The target was large ribosomal subunit protein uL24 from Candidatus Niyogibacteria, possibly one domain of it.

Target sequence: MAHIIKKNDSVKILSGKNRGSVGKVLRILSKEGKVVVEGVNIIKKHRRPRRQGEKGQVVQMPSPVHFSNVMLVCPSCSKPNRVKIILDPKGRKSRVCRRCLAGIS

Starting antibody Fv, with heavy (HC) and light (LC) chains each numbered sequentially: VH: QVQLVQSGAEVKKTGSSVKVSCKASGYTFNKHAIHWVRQAPGQALEWMGHFIIAYGSPKYNDKFKGRVTLTVDRSMSTAYMELSSLRSEDTAMYYCKTNVNSLEYWGQGTMVTVSS VL: DIVMTQSPDSLAVSLGERATINCKSSQSLYDSDIESDLLTWYQQKPGQPPKLLIYWASKRKSGVPDRFSGSGSGTDFTLTISSLQAEDVAVYYCQNDDPNSITFGQGTKVEIK

Here is the predicted structure of the unmutated complex.
Amino acid sequence: MAHIIKKNDSVKILSGKNRGSVGKVLRILSKEGKVVVEGVNIIKKHRRPRRQGEKGQVVQMPSPVHFSNVMLVCPSCSKPNRVKIILDPKGRKSRVCRRCLAGIS
Amino acid sequence: QVQLVQSGAEVKKTGSSVKVSCKASGYTFNKHAIHWVRQAPGQALEWMGHFIIAYGSPKYNDKFKGRVTLTVDRSMSTAYMELSSLRSEDTAMYYCKTNVNSLEYWGQGTMVTVSS
Amino acid sequence: DIVMTQSPDSLAVSLGERATINCKSSQSLYDSDIESDLLTWYQQKPGQPPKLLIYWASKRKSGVPDRFSGSGSGTDFTLTISSLQAEDVAVYYCQNDDPNSITFGQGTKVEIK
Repeated sequence: MAHIIKKNDSVKILSGKNRGSVGKVLRILSKEGKVVVEGVNIIKKHRRPRRQGEKGQVVQMPSPVHFSNVMLVCPSCSKPNRVKIILDPKGRKSRVCRRCLAGIS
Repeated sequence: QVQLVQSGAEVKKTGSSVKVSCKASGYTFNKHAIHWVRQAPGQALEWMGHFIIAYGSPKYNDKFKGRVTLTVDRSMSTAYMELSSLRSEDTAMYYCKTNVNSLEYWGQGTMVTVSS
Repeated sequence: DIVMTQSPDSLAVSLGERATINCKSSQSLYDSDIESDLLTWYQQKPGQPPKLLIYWASKRKSGVPDRFSGSGSGTDFTLTISSLQAEDVAVYYCQNDDPNSITFGQGTKVEIK
């Protein structure tokens, strides 16, 4: 499941303070087994000044969430699901929604 | 918009086969599955199977497995249901249906009448 | 396969009165990922394909009149027409909405008394 999440997928958060929230995957952190999801797990981060004399900035940024805590939301039916990996006719791996059976690119 | 248009009514003898077509328009045919459902006169709806077009594979209701063949023609955006070894109890209205963007669409139905 | 059993088989109701249709599944229809019961209600008039009324047991499809409501959970479900209108004369079906093993109830015919 987690290995098939891609950048720009919509995902539902499965646990923690953001449980039930849906957001877009902004970044995949494969070596950590995590994803960054828009609007989820927001933290305040101080950005260092770019040159001497400038003040630093406080920005709000989503912090990573583990793959096990997200579930793909099908773009065709808007239902969360544990998609199926299949081989298309050319032998490439494809994702198929278990609810509406649409292909997910 | 999204439309499923089925082939016309058929009158068949027992022991023969019928092939019903379902032409899709108004959406990306290859991205969505087609389901086939039938209804004998005065009887309940009965699911026959589906074809996952993205995967290229059918799945059948076990009741019909062996007599039903589901295929598609991607270039014509058309799905087909073939039912072989027809019996009088196969007399029914046959429907195709799909789901696109959380909405459900049905074909108009194809009446198949089986007589001896 | 999940067997869907409706009751009654037919129902005669006076105009403006409440019609109640029950549906029981042989197994729970609850889906933990969706957090909803995967049960659909259809209305079907003669010569027409089924028309979706209610999905996920209780959610009314856009454009369906407020007099139609769905309730229940797990294995026991109800379709209610709060004030029957003449155009509501039809056969009603419940459906297990598993796309790999779709099953329907036997139908309930609703008529004007």

All structures and binding outcomes described here were computed, and no affinity measurement supports them.

## Candidate 1: LC L38->R

Against the target, the LC L38->R form was predicted to perform worse than the baseline, initially the starting design. This CDR-L1 leucine had only grazed target R99, and with arginine the complex could not be modelled reliably. A second positive charge so near R99 may have been repelled.

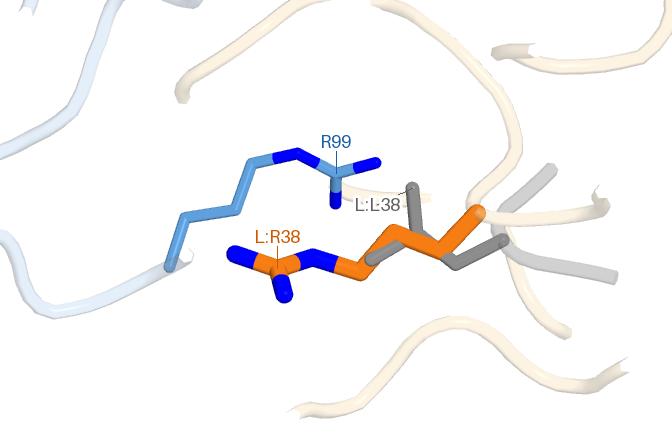
LC L38->R beside target R99, with the old side chain gray, the new one orange and the target blue. Each close-up shows one of several predicted models, with close polar atoms joined by dashes; only those that persist from model to model count as bonds in the text.

## Candidate 2: LC D31->W

Relative to the baseline, LC D31->W was predicted to bind more weakly. The CDR-L1 aspartate had formed a salt bridge with target R99, which a bulky, neutral tryptophan could not reproduce. The variant had no dependable binding geometry, so lost charge and added bulk could not be told apart.

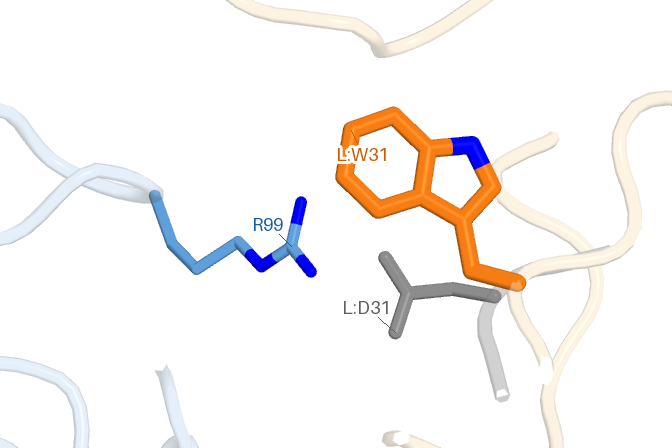
LC D31->W near target R99, with the variant laid onto the earlier design's pose.

## Candidate 3: LC N100->G

LC N100->G was flagged in the predictions as probably looser than the baseline. The asparagine, in CDR-L3, had merely brushed target L101, yet the glycine variant could not be placed with confidence. So faint a contact explained little, although glycine may have made the loop too flexible.

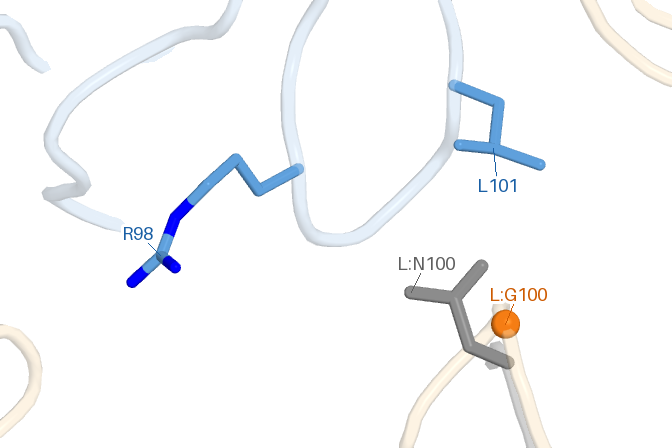
LC N100->G with target R98 and L101.

## Candidate 4: HC K31->P

The computed result for HC K31->P was a probable loss in affinity. This CDR-H1 residue had made a backbone-to-backbone hydrogen bond with target G103, and no reliable complex emerged after the mutation. Proline lacks an amide hydrogen and restricts the main chain, either of which could have disrupted that pairing.

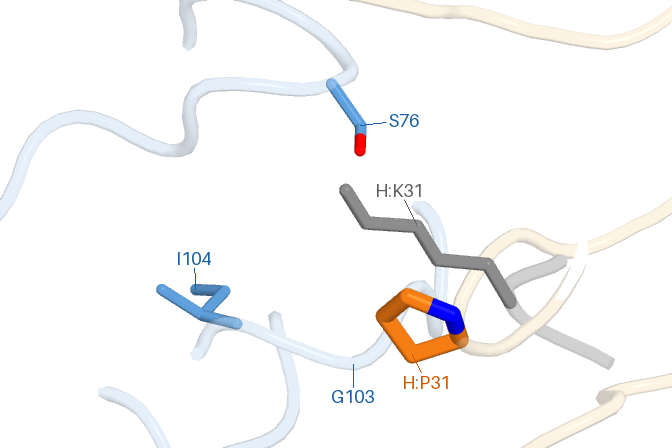
HC K31->P with target S76, G103 and I104.

## Candidate 5: LC I34->T

The LC I34->T form was predicted to outperform the baseline, and replaced it. In CDR-L1, isoleucine had rested against target R99; threonine kept that contact and also reached target K79. Neighbouring LC D33 gained a contact with target N81 and a hydrogen bond to the backbone of target R82. A smaller, more polar residue apparently suited these charged surroundings and let the loop settle closer.

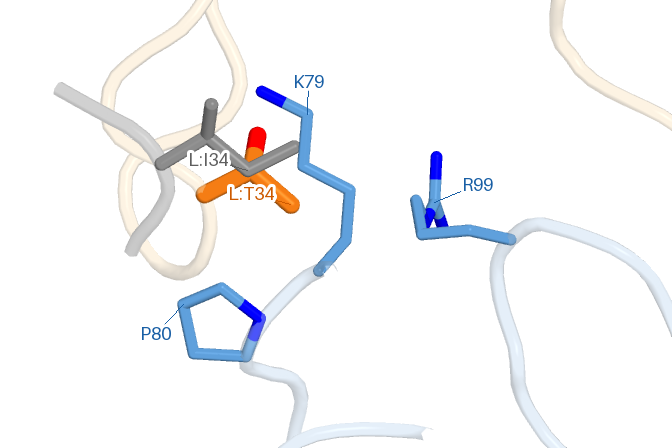
LC I34->T with target K79, P80 and R99.

## Candidate 6: LC D33->T

Compared with the new baseline, LC D33->T was computed to be weaker. The CDR-L1 aspartate had lain against target M71 and N81 while engaging target R82 through both a salt bridge and a hydrogen bond to its backbone. With threonine, the binding arrangement became uncertain, plausibly because a neutral, branched side chain could not replace the carboxylate.

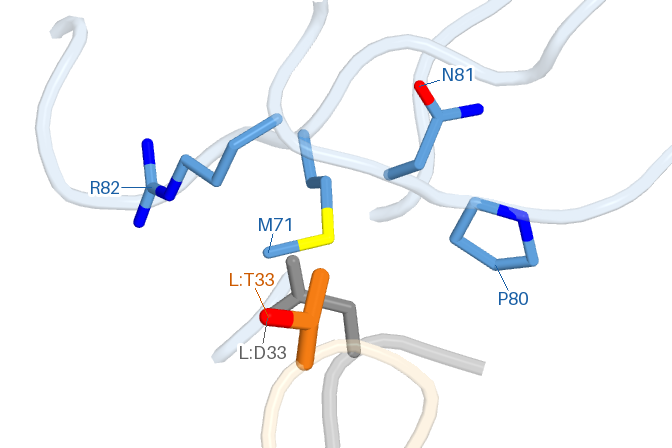
LC D33->T with target M71, P80, N81 and R82.

## Candidate 7: HC Y55->V

HC Y55->V was marked as probably far tighter than the baseline in the predictions, and was carried forward. Both side chains at this CDR-H2 position contacted I86 on a target strand, but with valine present, HC I52 also reached target V96. Removing the large aromatic ring may have allowed the loop to fit more closely against these aliphatic residues.

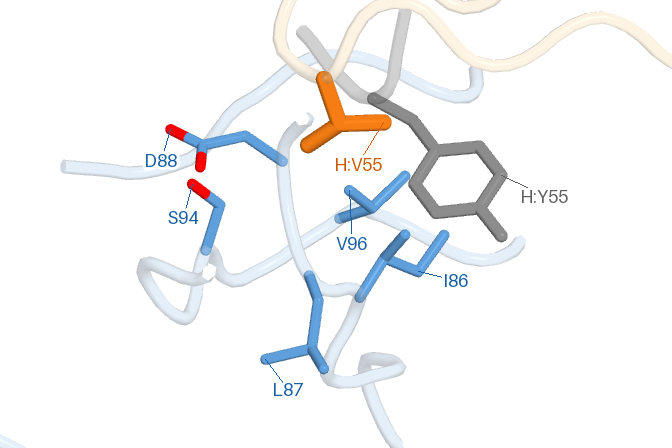
HC Y55->V with target I86, L87, D88, S94 and V96.

## Candidate 8: HC A54->V

For HC A54->V, modelling indicated no real difference in affinity, and the baseline was kept. Valine turned a marginal CDR-H2 contact with target G103 into a fuller one, and HC S102 came to rest against target C77. However, HC I52 lost its contact with target V96, so the gains and the loss may have cancelled.

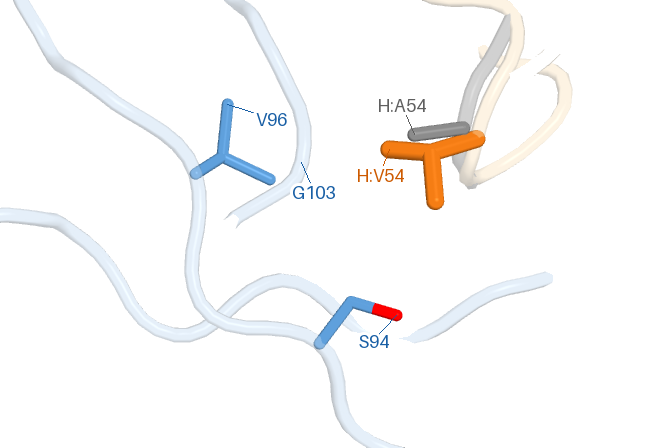
HC A54->V with target S94, V96 and G103.

## Candidate 9: HC I52->Y

Against the target, the HC I52->Y form was predicted to perform far worse than the baseline. The CDR-H2 isoleucine had nestled against target V96 and L101, whereas tyrosine yielded no trustworthy complex. Its long, rigid ring was probably too large for this hydrophobic site.

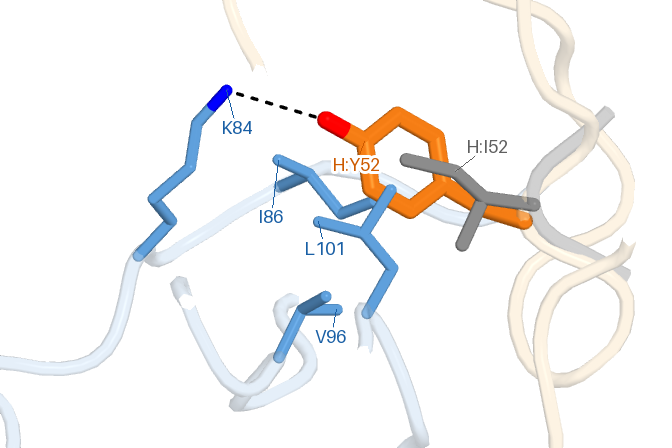
HC I52->Y with target K84, I86, V96 and L101.

## Candidate 10: LC D33->L

Set against the baseline, LC D33->L was expected to bind much more weakly. Leucine preserved the CDR-L1 contact with target M71 but lost both target N81 and the hydrogen bond to the target R82 backbone. Although similar to aspartate in shape, it is nonpolar, which suggested that hydrophobic contact alone was insufficient here.

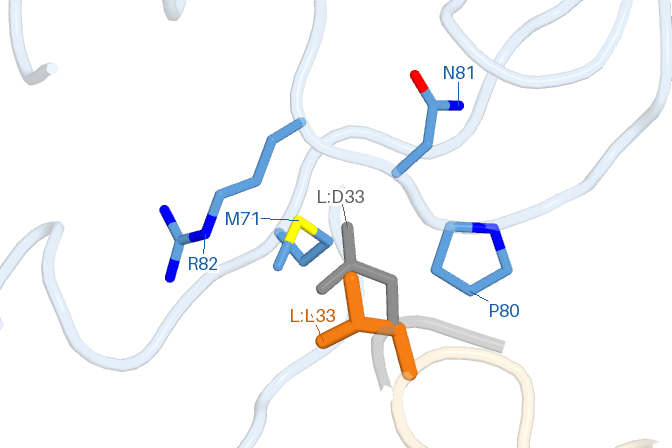
LC D33->L with target M71, P80, N81 and R82.

## Candidate 11: LC P99->W

The predictions flagged LC P99->W as probably much looser than the baseline. The CDR-L3 proline had sat against target R99 and L101. Tryptophan kept L101 and exchanged R99 for target K84 and R98, while LC D31 regained a salt bridge to target R99 that had lapsed in the baseline. These added contacts did not account for the outcome; the loop may have depended on proline's compactness and rigidity.

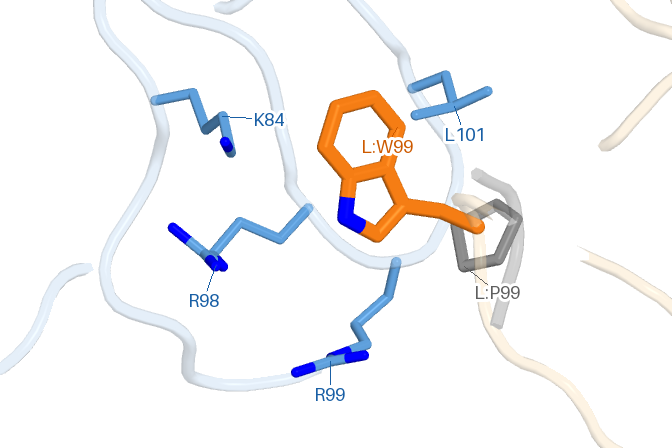
LC P99->W with target K84, R98, R99 and L101.

## Candidate 12: LC D33->K

The computed verdict on LC D33->K was a probable large loss in affinity. Lysine gave up the aspartate's contacts with target M71, N81 and R82 and lay against target R98 instead, perhaps driven away by the positive charge of R82. Threonine, leucine and lysine had thus all fared worse at this CDR-L1 position, consistent with a preference for a short, acidic side chain.

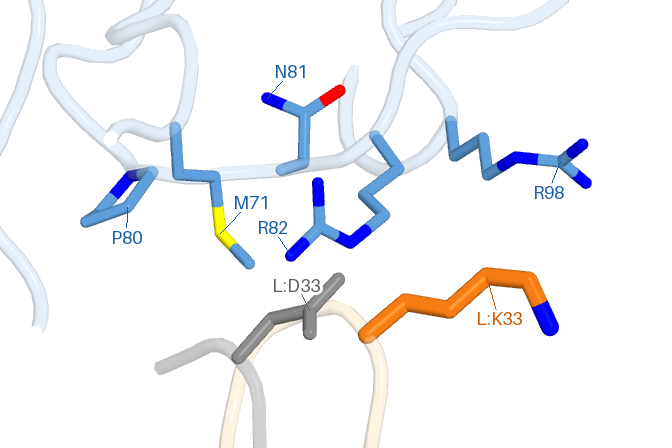
LC D33->K with target M71, P80, N81, R82 and R98.

## Candidate 13: HC V55->A

The HC V55->A form was predicted to perform on a par with the baseline, so valine was retained. Alanine still touched target I86 from CDR-H2. This equivalence suggested that the earlier gain owed more to removing tyrosine's bulk than to any particular property of valine.

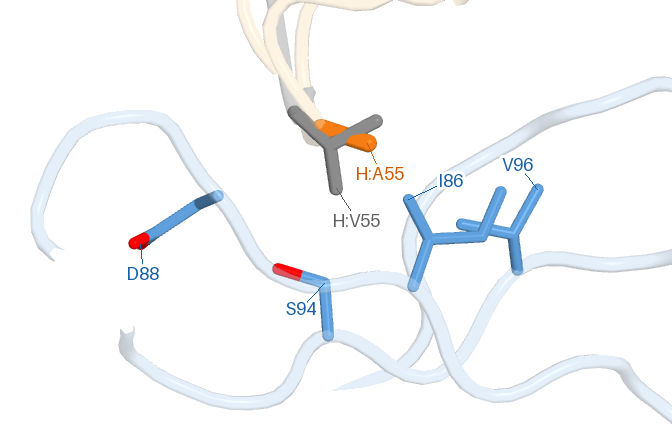
HC V55->A with target I86, D88, S94 and V96.

## Candidate 14: LC W56->E

Relative to the baseline, LC W56->E was predicted to bind more strongly, and it was adopted. In CDR-L2, tryptophan had leaned against target K79, whereas glutamate formed a salt bridge with it. LC K59 also came close to K79, but the new attraction evidently outweighed any repulsion between the two lysines.

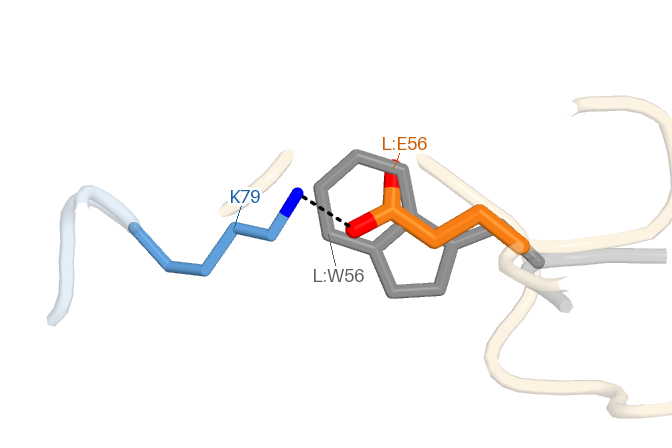
LC W56->E beside target K79.

## Candidate 15: HC N99->E

HC N99->E was judged probably indistinguishable from the baseline in predicted affinity, and was not kept. The CDR-H3 asparagine had made no consistent target contact, and glutamate only skimmed target S76, C77 and C100, none of which offered a positive charge. LC K59 no longer lay close to target K79, but this brought no evident benefit.

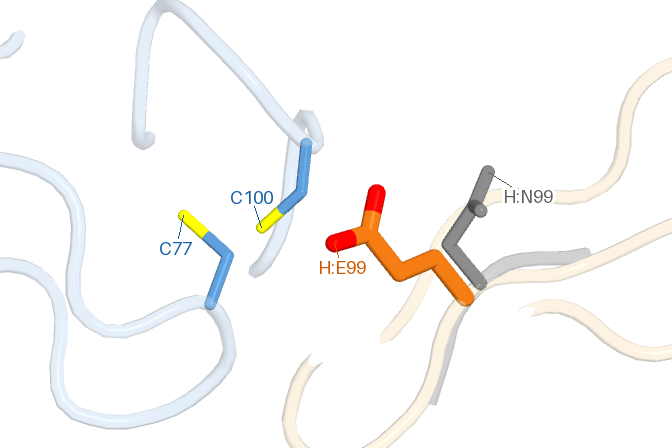
HC N99->E with target C77 and C100.

## The final design and the target's preferences

The best design combined LC I34->T, HC Y55->V and LC W56->E. It had a confidently modelled interface and was predicted to bind far better than the starting antibody.

Final sequence: VH: QVQLVQSGAEVKKTGSSVKVSCKASGYTFNKHAIHWVRQAPGQALEWMGHFIIAVGSPKYNDKFKGRVTLTVDRSMSTAYMELSSLRSEDTAMYYCKTNVNSLEYWGQGTMVTVSS VL: DIVMTQSPDSLAVSLGERATINCKSSQSLYDSDTESDLLTWYQQKPGQPPKLLIYEASKRKSGVPDRFSGSGSGTDFTLTISSLQAEDVAVYYCQNDDPNSITFGQGTKVEIK

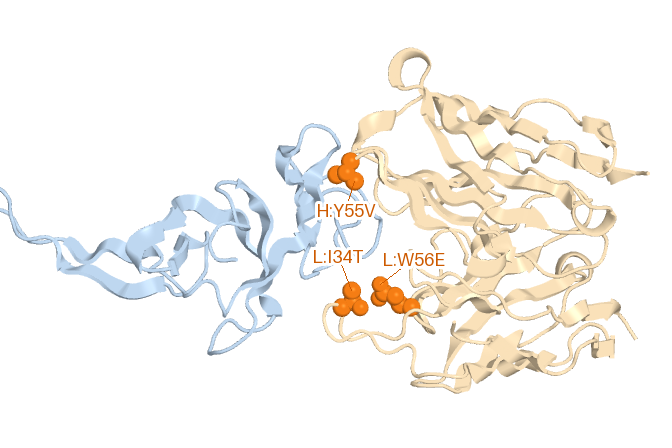
The final complex, with the target pale blue, the binder pale orange and the side chains that differ from the start as orange spheres.

The predictions favored compact side chains against the target's hydrophobic residues. Target L101 was surrounded by HC A33, H50 and I52 and LC P99, while target I86 and V96 were best met by isoleucine at HC 52 and valine or alanine at HC 55. Hydrogen bonds to the target backbone also carried the interface, from HC K31 to G103 and from HC N101 and S102 to the loop bearing S76 and C77.

Facing the target's basic residues, the predictions favored acidic or small polar side chains: aspartate at LC 33 for R82, glutamate at LC 56 for K79 and threonine at LC 34 beside R99. LC D31 appeared worth keeping, although its salt bridge was intermittent. LC E35, never mutated, paired with target R19 at the start and K12 at the end.

The predictions disfavored large aromatics at HC 52, HC 55, LC 31 and LC 99, positive charge at LC 33 and LC 38, and neutral replacements for LC D33. They also argued against proline at HC 31 and glycine at LC 100, both of which could disturb a binding loop's backbone.